Biochemist: The binder covers a patch of helices and loops on ribulose-phosphate 3-epimerase from Eubacteriales, where acidic side chains border hydrophobic ones.

The target sequence is MTNRLQIAPSVLAADPLHIGREVKMMLEFGADLLHVDIMDGHFVPNVTYGRGMVKALKKGFPNIVHDVHLMMSYPEDHIDDFIEAGADELTIHVEVAGDVEGMLRYIRERGLKAGLSLRPKTSAEELLPYLPLCDLIMIMSVEPGLGGQKIIPETLDKLVYLREHGYKGLLSVDGGINQETMGLVIRKGGERLIMGTGLFGSPNPALVIEEARKIS

The starting design, a 71-residue minibinder, is SEREEEERRIKNALIEAIRETEPGSPENKEAQLSLLRHLNAIGKINFETHREYRAMKPEEQEEMLERLKKL

A model of the two together, with the target as the first chain:
Amino acid sequence: MTNRLQIAPSVLAADPLHIGREVKMMLEFGADLLHVDIMDGHFVPNVTYGRGMVKALKKGFPNIVHDVHLMMSYPEDHIDDFIEAGADELTIHVEVAGDVEGMLRYIRERGLKAGLSLRPKTSAEELLPYLPLCDLIMIMSVEPGLGGQKIIPETLDKLVYLREHGYKGLLSVDGGINQETMGLVIRKGGERLIMGTGLFGSPNPALVIEEARKIS
Amino acid sequence: SEREEEERRIKNALIEAIRETEPGSPENKEAQLSLLRHLNAIGKINFETHREYRAMKPEEQEEMLERLKKL
Repeated sequence: MTNRLQIAPSVLAADPLHIGREVKMMLEFGADLLHVDIMDGHFVPNVTYGRGMVKALKKGFPNIVHDVHLMMSYPEDHIDDFIEAGADELTIHVEVAGDVEGMLRYIRERGLKAGLSLRPKTSAEELLPYLPLCDLIMIMSVEPGLGGQKIIPETLDKLVYLREHGYKGLLSVDGGINQETMGLVIRKGGERLIMGTGLFGSPNPALVIEEARKIS
Repeated sequence: SEREEEERRIKNALIEAIRETEPGSPENKEAQLSLLRHLNAIGKINFETHREYRAMKPEEQEEMLERLKKL
């Protein structure tokens, strides 16, 4: 297990006409893995990417981690689809109505890393029953569903809360992370920075990544 | 309890939706899926049962569906 800071470009922020090229550039600039958002239009008001995109990205970039985030009301219907598409990590939301424990166990039994995420307004206390089943926990520091939002700094307190309550896995943060905000995220205990416009909209993404690693 | 009565009312409505739709139609399949989602959400089945049902052949699904309706 590595303890160095991980930088994960969020594919949502790439130019949709040139995703492959833009992903390749971010990896060349020093990014570690890819973050792919799946949105069903019900859990969040937007509809993005499906298993076809996950499959294409895994085929094009087979030697890196593919961190797939399921923003879906019924992820239980689709877990096998995304495993077959080539996801390496699969994150569901604690707010879904279905059997969260069963889904997390199944993801791990299939050899993937299991992740759990929560909305900004959802208390981290709701994650406590699932901590032993989580290989990663992803703090949403913006409301899920749209890119380019400003960070909600209070959400970062969940990182501290989870460590204080015995969580030992990876802490990932998604939303509003850029050159100005990444220092706070790292100081609060964020270990994976999921970055969209903070990388794809930067005039110098390589410098942003280099600076993030120096802070950690 | 009020929660249990609501859960039964929703279940019964979904069972009726299955009965009112043509077997094998998209509407019938969606009604069956809605029943599974409901039973999963209220803790009467787990993810493993949900996944197994979806993988079953139609005749096996028919037998399992009758058991699910009784939960």

Structural biologist: Every structure and outcome here is computed, with no measured affinity behind it. The binder's second and third helices face the target's acidic Glu76, Asp77, Asp80 and Asp99, along with nearby Ile79, Met103 and Tyr106. Each round modifies the current lead, initially the starting design.

Biochemist: What consequence does proline in place of the binder's Asn46 have for predicted binding?

Structural biologist: It becomes much weaker. Asn46, in the loop before the third helix, only grazes the target's Asp99, yet the variant has no reliable placement. Proline may distort the backbone leading into that helix.

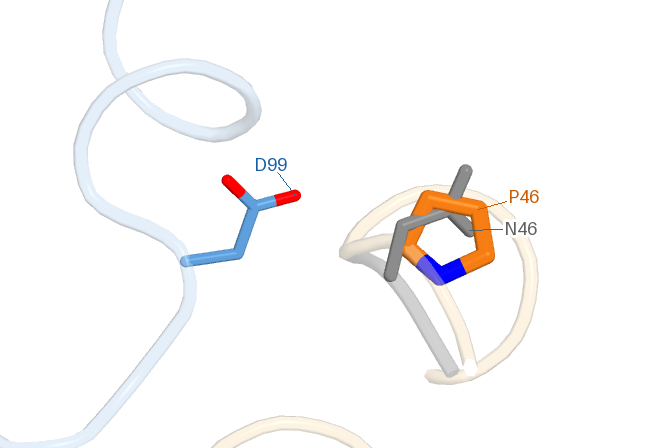
Proline in place of Asn46 near the target's Asp99, with the old side chain gray, the new one orange and target residues blue. These views use one predicted model apiece and draw its polar contacts as dashes; the text follows the consensus of the predictions, so the two can differ.

Biochemist: In what direction, if any, would phenylalanine in place of the binder's Arg37 move predicted binding?

Structural biologist: Sharply downward, with no dependable complex. From the second helix, Arg37 lies against the target's Tyr74 and forms a salt bridge with Asp77. A neutral ring cannot pair with that charge, which probably matters.

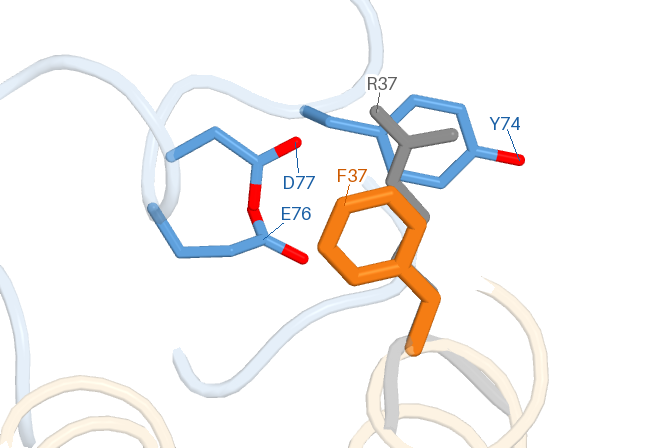
Phenylalanine in place of Arg37, overlaid on the earlier pose near the target's Tyr74, Glu76 and Asp77.

Biochemist: How does the binder look with glutamine in place of Asn40, leucine of Phe47, lysine of Arg51 and asparagine of Arg54?

Structural biologist: Poor; predicted binding deteriorates greatly, and its position becomes uncertain. In the lead, Asn40 and Arg54 hydrogen-bond to the target's backbone at Asp99 and Asp77 respectively, Phe47 nestles against Ile79 and Met103, and Arg51 pairs with Asp80. No one replacement can be blamed.

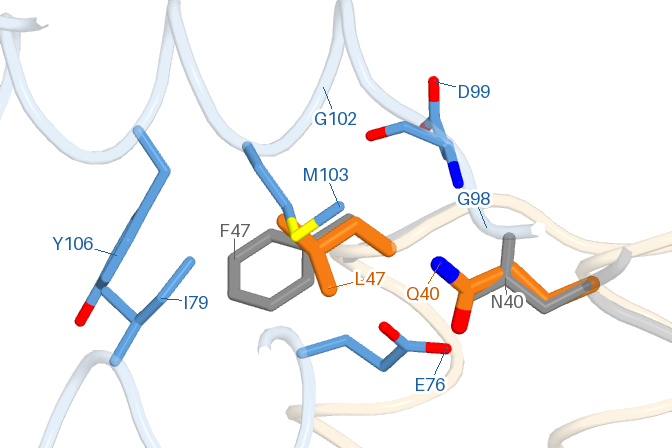
Leucine in place of Phe47 and glutamine of Asn40, overlaid on the earlier pose near the target's Asp99, Met103 and Tyr106.

Biochemist: Would a binder with glutamate in place of Phe47 outcompete the current lead?

Structural biologist: No, it is predicted to lose heavily, with no trustworthy pose. Phe47, in the third helix, fits among the target's Glu76, Ile79, Asp99, Gly102, Met103 and Tyr106. Glutamate would put a negative charge in a partly hydrophobic site flanked by acids.

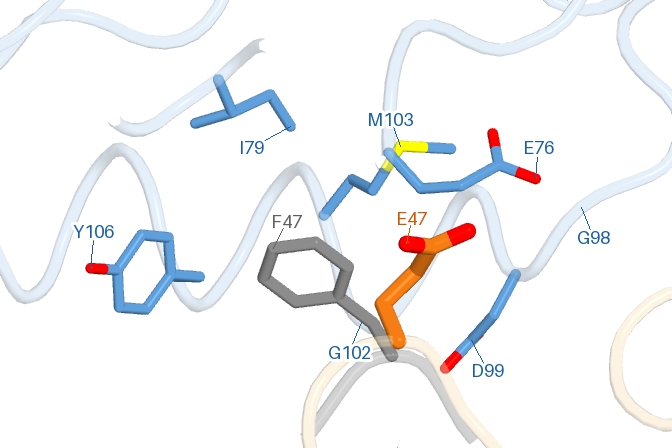
Glutamate in place of Phe47, overlaid on the earlier pose near the target's Glu76, Ile79, Asp99 and Met103.

Biochemist: Up, down or flat: predicted binding with isoleucine in place of the binder's Phe47?

Structural biologist: Far down, and the docking is unreliable. Hydrophobicity alone seems insufficient: branched isoleucine probably cannot cover the target's Met103 and Tyr106 as a flat ring does.

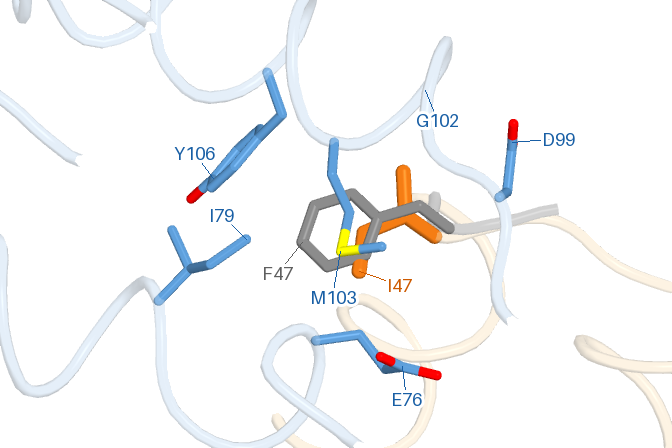
Isoleucine in place of Phe47 near the target's Ile79, Met103 and Tyr106.

Biochemist: What does glycine in place of the binder's Ala41 do to predicted binding?

Structural biologist: It stays about the same, so the lead is kept. Ala41, in the second helix, rests on the target's Ala97, which glycine only brushes. The methyl group apparently contributes little.

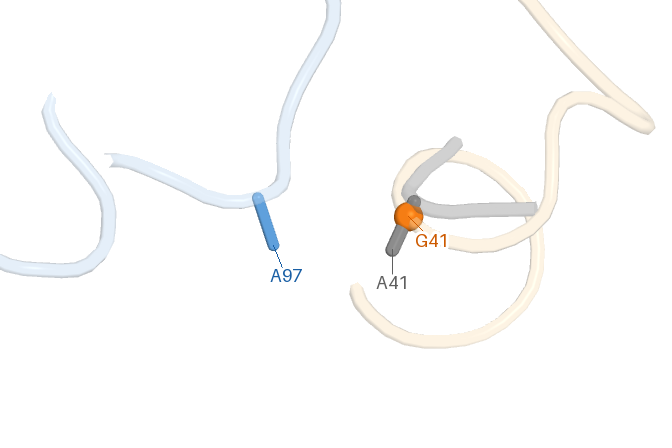
Glycine in place of Ala41 near the target's Ala97.

Biochemist: Which way does predicted binding move with lysine in place of the binder's Arg37, glutamine of Asn40, leucine of Asn46 and tyrosine of Phe47?

Structural biologist: Steeply downward, leaving no clear pose. The replacements involve the salt bridge to the target's Asp77 and several contacts around Asp99, and their effects cannot be separated.

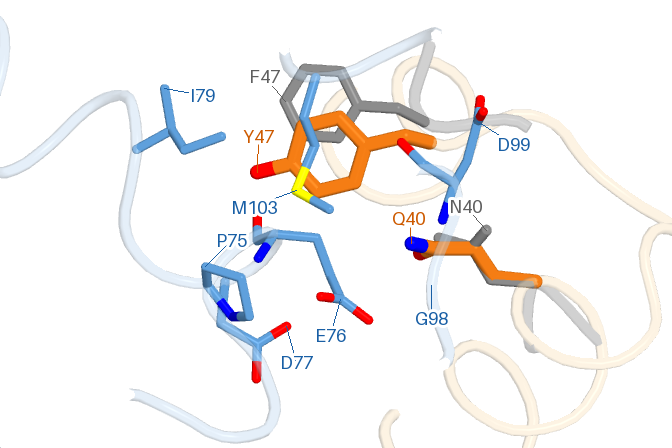
Tyrosine in place of Phe47 and glutamine of Asn40, overlaid on the earlier pose near the target's Glu76, Asp99 and Met103.

Biochemist: How does leucine in place of the binder's Arg51 look?

Structural biologist: Poor; predicted binding falls a long way, and the placement is doubtful. From the third helix, Arg51 forms a salt bridge with the target's Asp80 and both leans on and hydrogen-bonds to Tyr106. Leucine can make neither polar link, which apparently outweighs removing a positive charge near the target's Arg110.

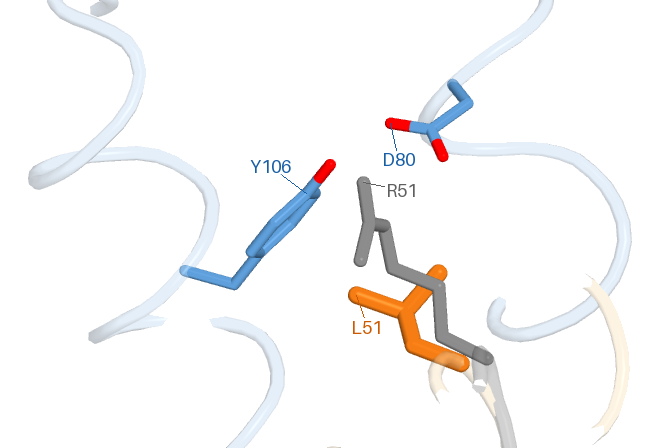
Leucine in place of Arg51 near the target's Asp80 and Tyr106.

Biochemist: Would a binder with threonine in place of Ala41 beat the current lead?

Structural biologist: No, it is expected to trail far behind, with no settled position. Since glycine is tolerated, threonine's branch may crowd the target's Ala97 loop.

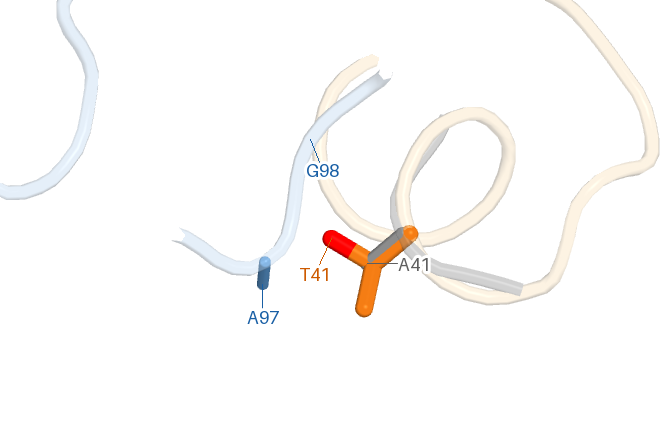
Threonine in place of Ala41, overlaid on the earlier pose near the target's Ala97 and Gly98.

Biochemist: Up, down or flat with valine in place of the binder's Leu33, proline of Arg37, lysine of Ala41 and valine of Phe47?

Structural biologist: Far down in predicted binding, without a credible complex. Arg37's salt bridge to the target's Asp77 and Phe47's ring both go, and proline could disrupt the second helix. Any of these might contribute.

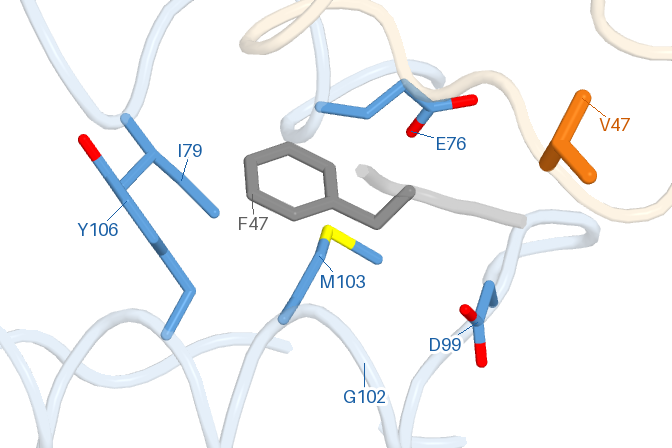
Valine in place of Phe47, overlaid on the earlier pose near the target's Ile79, Met103 and Tyr106.

Biochemist: What consequence does lysine in place of the binder's His50 have?

Structural biologist: Predicted binding becomes much weaker, and the pose is unresolved. His50, in the third helix, sits against the target's Glu76 and hydrogen-bonds to Asp77. Positive charge might seem suitable there, so the ring's shape and bonding geometry probably matter more.

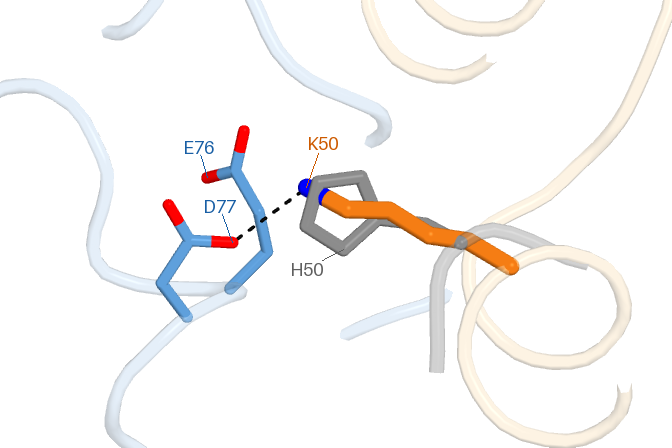
Lysine in place of His50 near the target's Glu76 and Asp77.

Biochemist: Where does predicted binding go with glycine in place of the binder's Leu33, lysine of Asn40, tyrosine of Asn46 and histidine of Arg54?

Structural biologist: Sharply downward, with no dependable placement. Leu33 and Arg54 touch the target's Asp77 in the lead, while both asparagines meet Asp99. Both areas change together, so the cause is unclear.

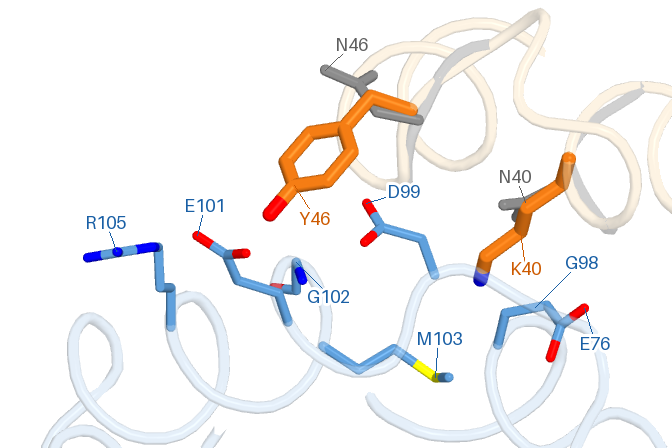
Lysine in place of Asn40 and tyrosine of Asn46, overlaid on the earlier pose near the target's Gly98, Asp99 and Glu101.

Biochemist: How does the binder look with tyrosine in place of Leu33, glycine of Ala41, glutamine of Asn46 and tryptophan of Phe47?

Structural biologist: Poor; predicted binding drops greatly, and the arrangement is uncertain. Glycine alone is tolerated. The larger rings might crowd the target's Asp77 or the site around Met103, but neither is tested separately.

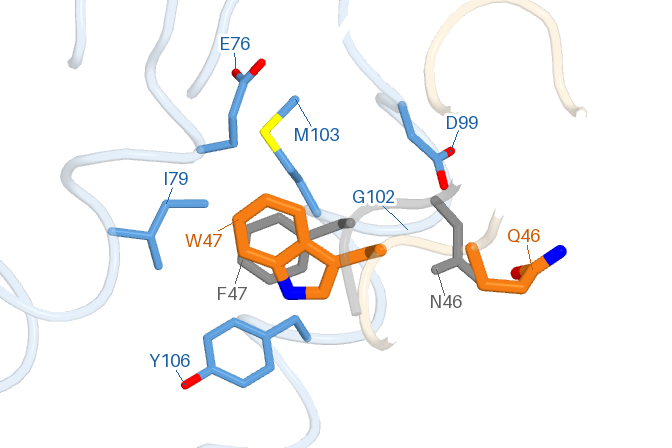
Tryptophan in place of Phe47 and glutamine of Asn46 near the target's Asp99, Met103 and Tyr106.

Biochemist: Would a binder with glutamine in place of Leu33 outcompete the current lead?

Structural biologist: Yes, plausibly; it is predicted to bind better and becomes the current lead. Leucine, in the second helix, merely touches the target's Asp77, whereas glutamine hydrogen-bonds to it. An amide probably suits that charged neighbor better than a hydrocarbon does.

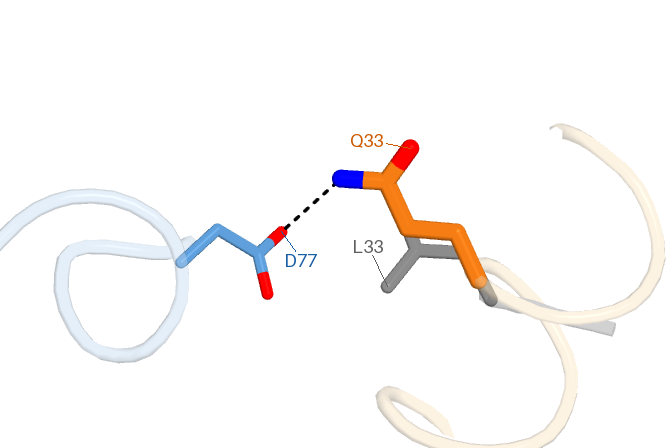
Glutamine in place of Leu33 near the target's Asp77.

Biochemist: Up, down or flat: predicted binding with tyrosine in place of the binder's Phe47?

Structural biologist: Far down, so the lead stands. Tyrosine keeps phenylalanine's contacts, including the backbone hydrogen bond to the target's Asp99. However, the binder's Arg51 loses its salt bridge to Asp80 and its hydrogen bond to Tyr106. In this setting, the added hydroxyl may disturb that nearby arginine.

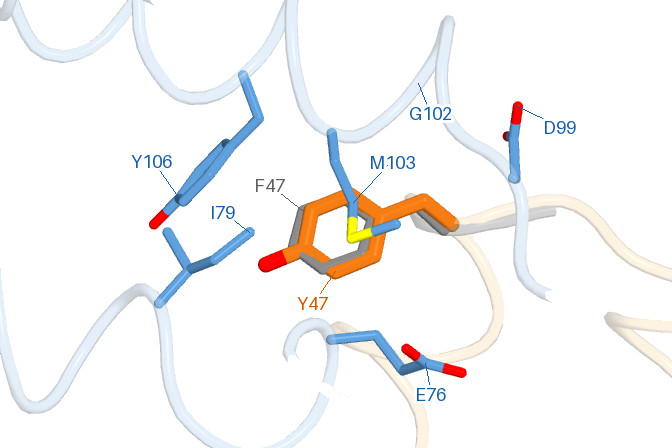
Tyrosine in place of Phe47 near the target's Ile79, Met103 and Tyr106.

Biochemist: What consequence does phenylalanine in place of the binder's Asn40 have?

Structural biologist: Predicted binding becomes stronger, and this is now the current lead, still carrying Gln33. The second helix trades a hydrogen bond to the target's Asp99 backbone for a ring lying across Glu76, Gly98, Asp99 and Met103. The binder's His50 also settles against Asp77, while Ala41 leaves Ala97 and Arg51 sits less closely by Asp80 and Arg110. The broader coverage probably outweighs the lost bond.

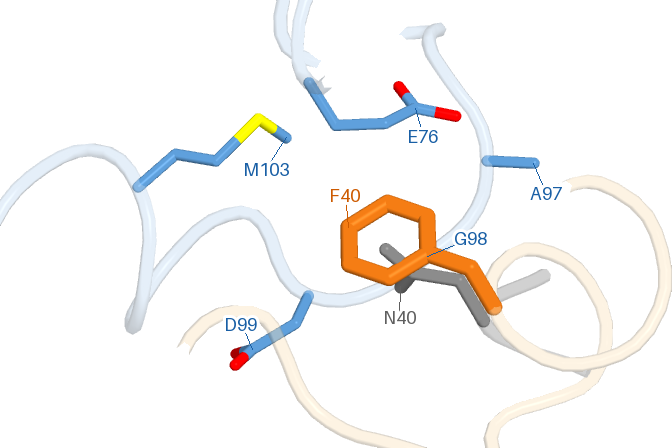
Phenylalanine in place of Asn40 near the target's Glu76, Gly98, Asp99 and Met103.

Biochemist: Which way does predicted binding move with tryptophan in place of the binder's Asn28, tyrosine of Phe47, glutamate of Thr49 and lysine of Arg54?

Structural biologist: Upward, and all four are carried forward. Trp28 and Glu49 make no lasting target contact, and Tyr47 keeps phenylalanine's partners. Lys54 retains the hydrogen bond to the backbone of the target's Asp77, but loses the close contact and salt bridge that arginine makes in the preceding lead. The binder's Gln33 draws closer to Asp77 as His50 eases away. These contacts do not explain the gain, and no single replacement earns the credit. Tyrosine's effect at 47 seems to depend on its surroundings.

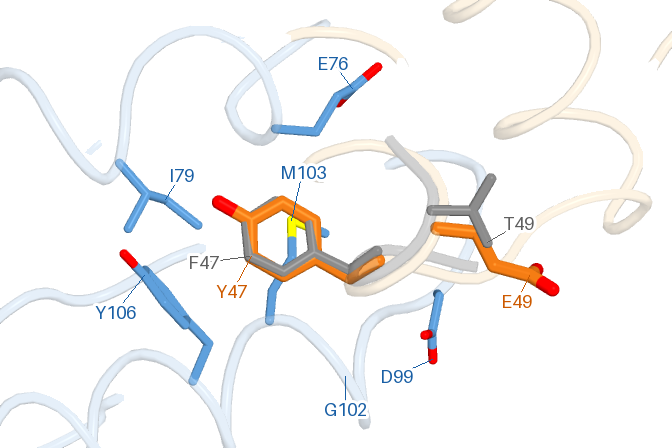
Tyrosine in place of Phe47 and glutamate of Thr49, with the target's Asp99, Met103 and Tyr106.

Biochemist: Which design comes out best overall?

Structural biologist: That last one, with Trp28, Gln33, Phe40, Tyr47, Glu49 and Lys54. It has a confidently modelled interface and is predicted to bind far better than the start.

Its sequence is SEREEEERRIKNALIEAIRETEPGSPEWKEAQQSLLRHLFAIGKINYEEHREYKAMKPEEQEEMLERLKKL

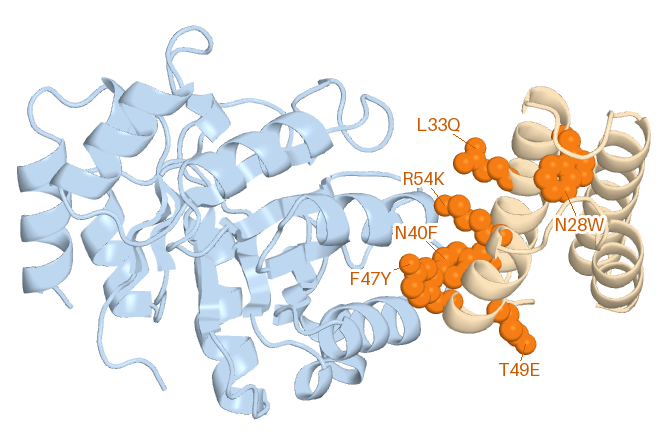
The whole final complex, with the target pale blue, the binder pale orange and side chains that differ from the start as orange spheres.

Biochemist: So what does this target want from a binder?

Structural biologist: The predictions favor aromatic rings at binder positions 40 and 47, covering the area around the target's Met103. At 47, phenylalanine is accommodated, and tyrosine only alongside other replacements. Around the target's Asp77, they favor polar partners: glutamine at 33, arginine at 37, histidine at 50, and arginine or lysine at 54 reaching the backbone. The binder's Arg51 should keep its links to the target's Asp80 and Tyr106.

They disfavor proline at binder position 46, glutamate or isoleucine at 47, and hydrophobic replacements for the arginines at 37 and 51. Position 41 appears best kept small, and lysine in place of His50 shows that opposite charge alone is not enough for this acidic surface.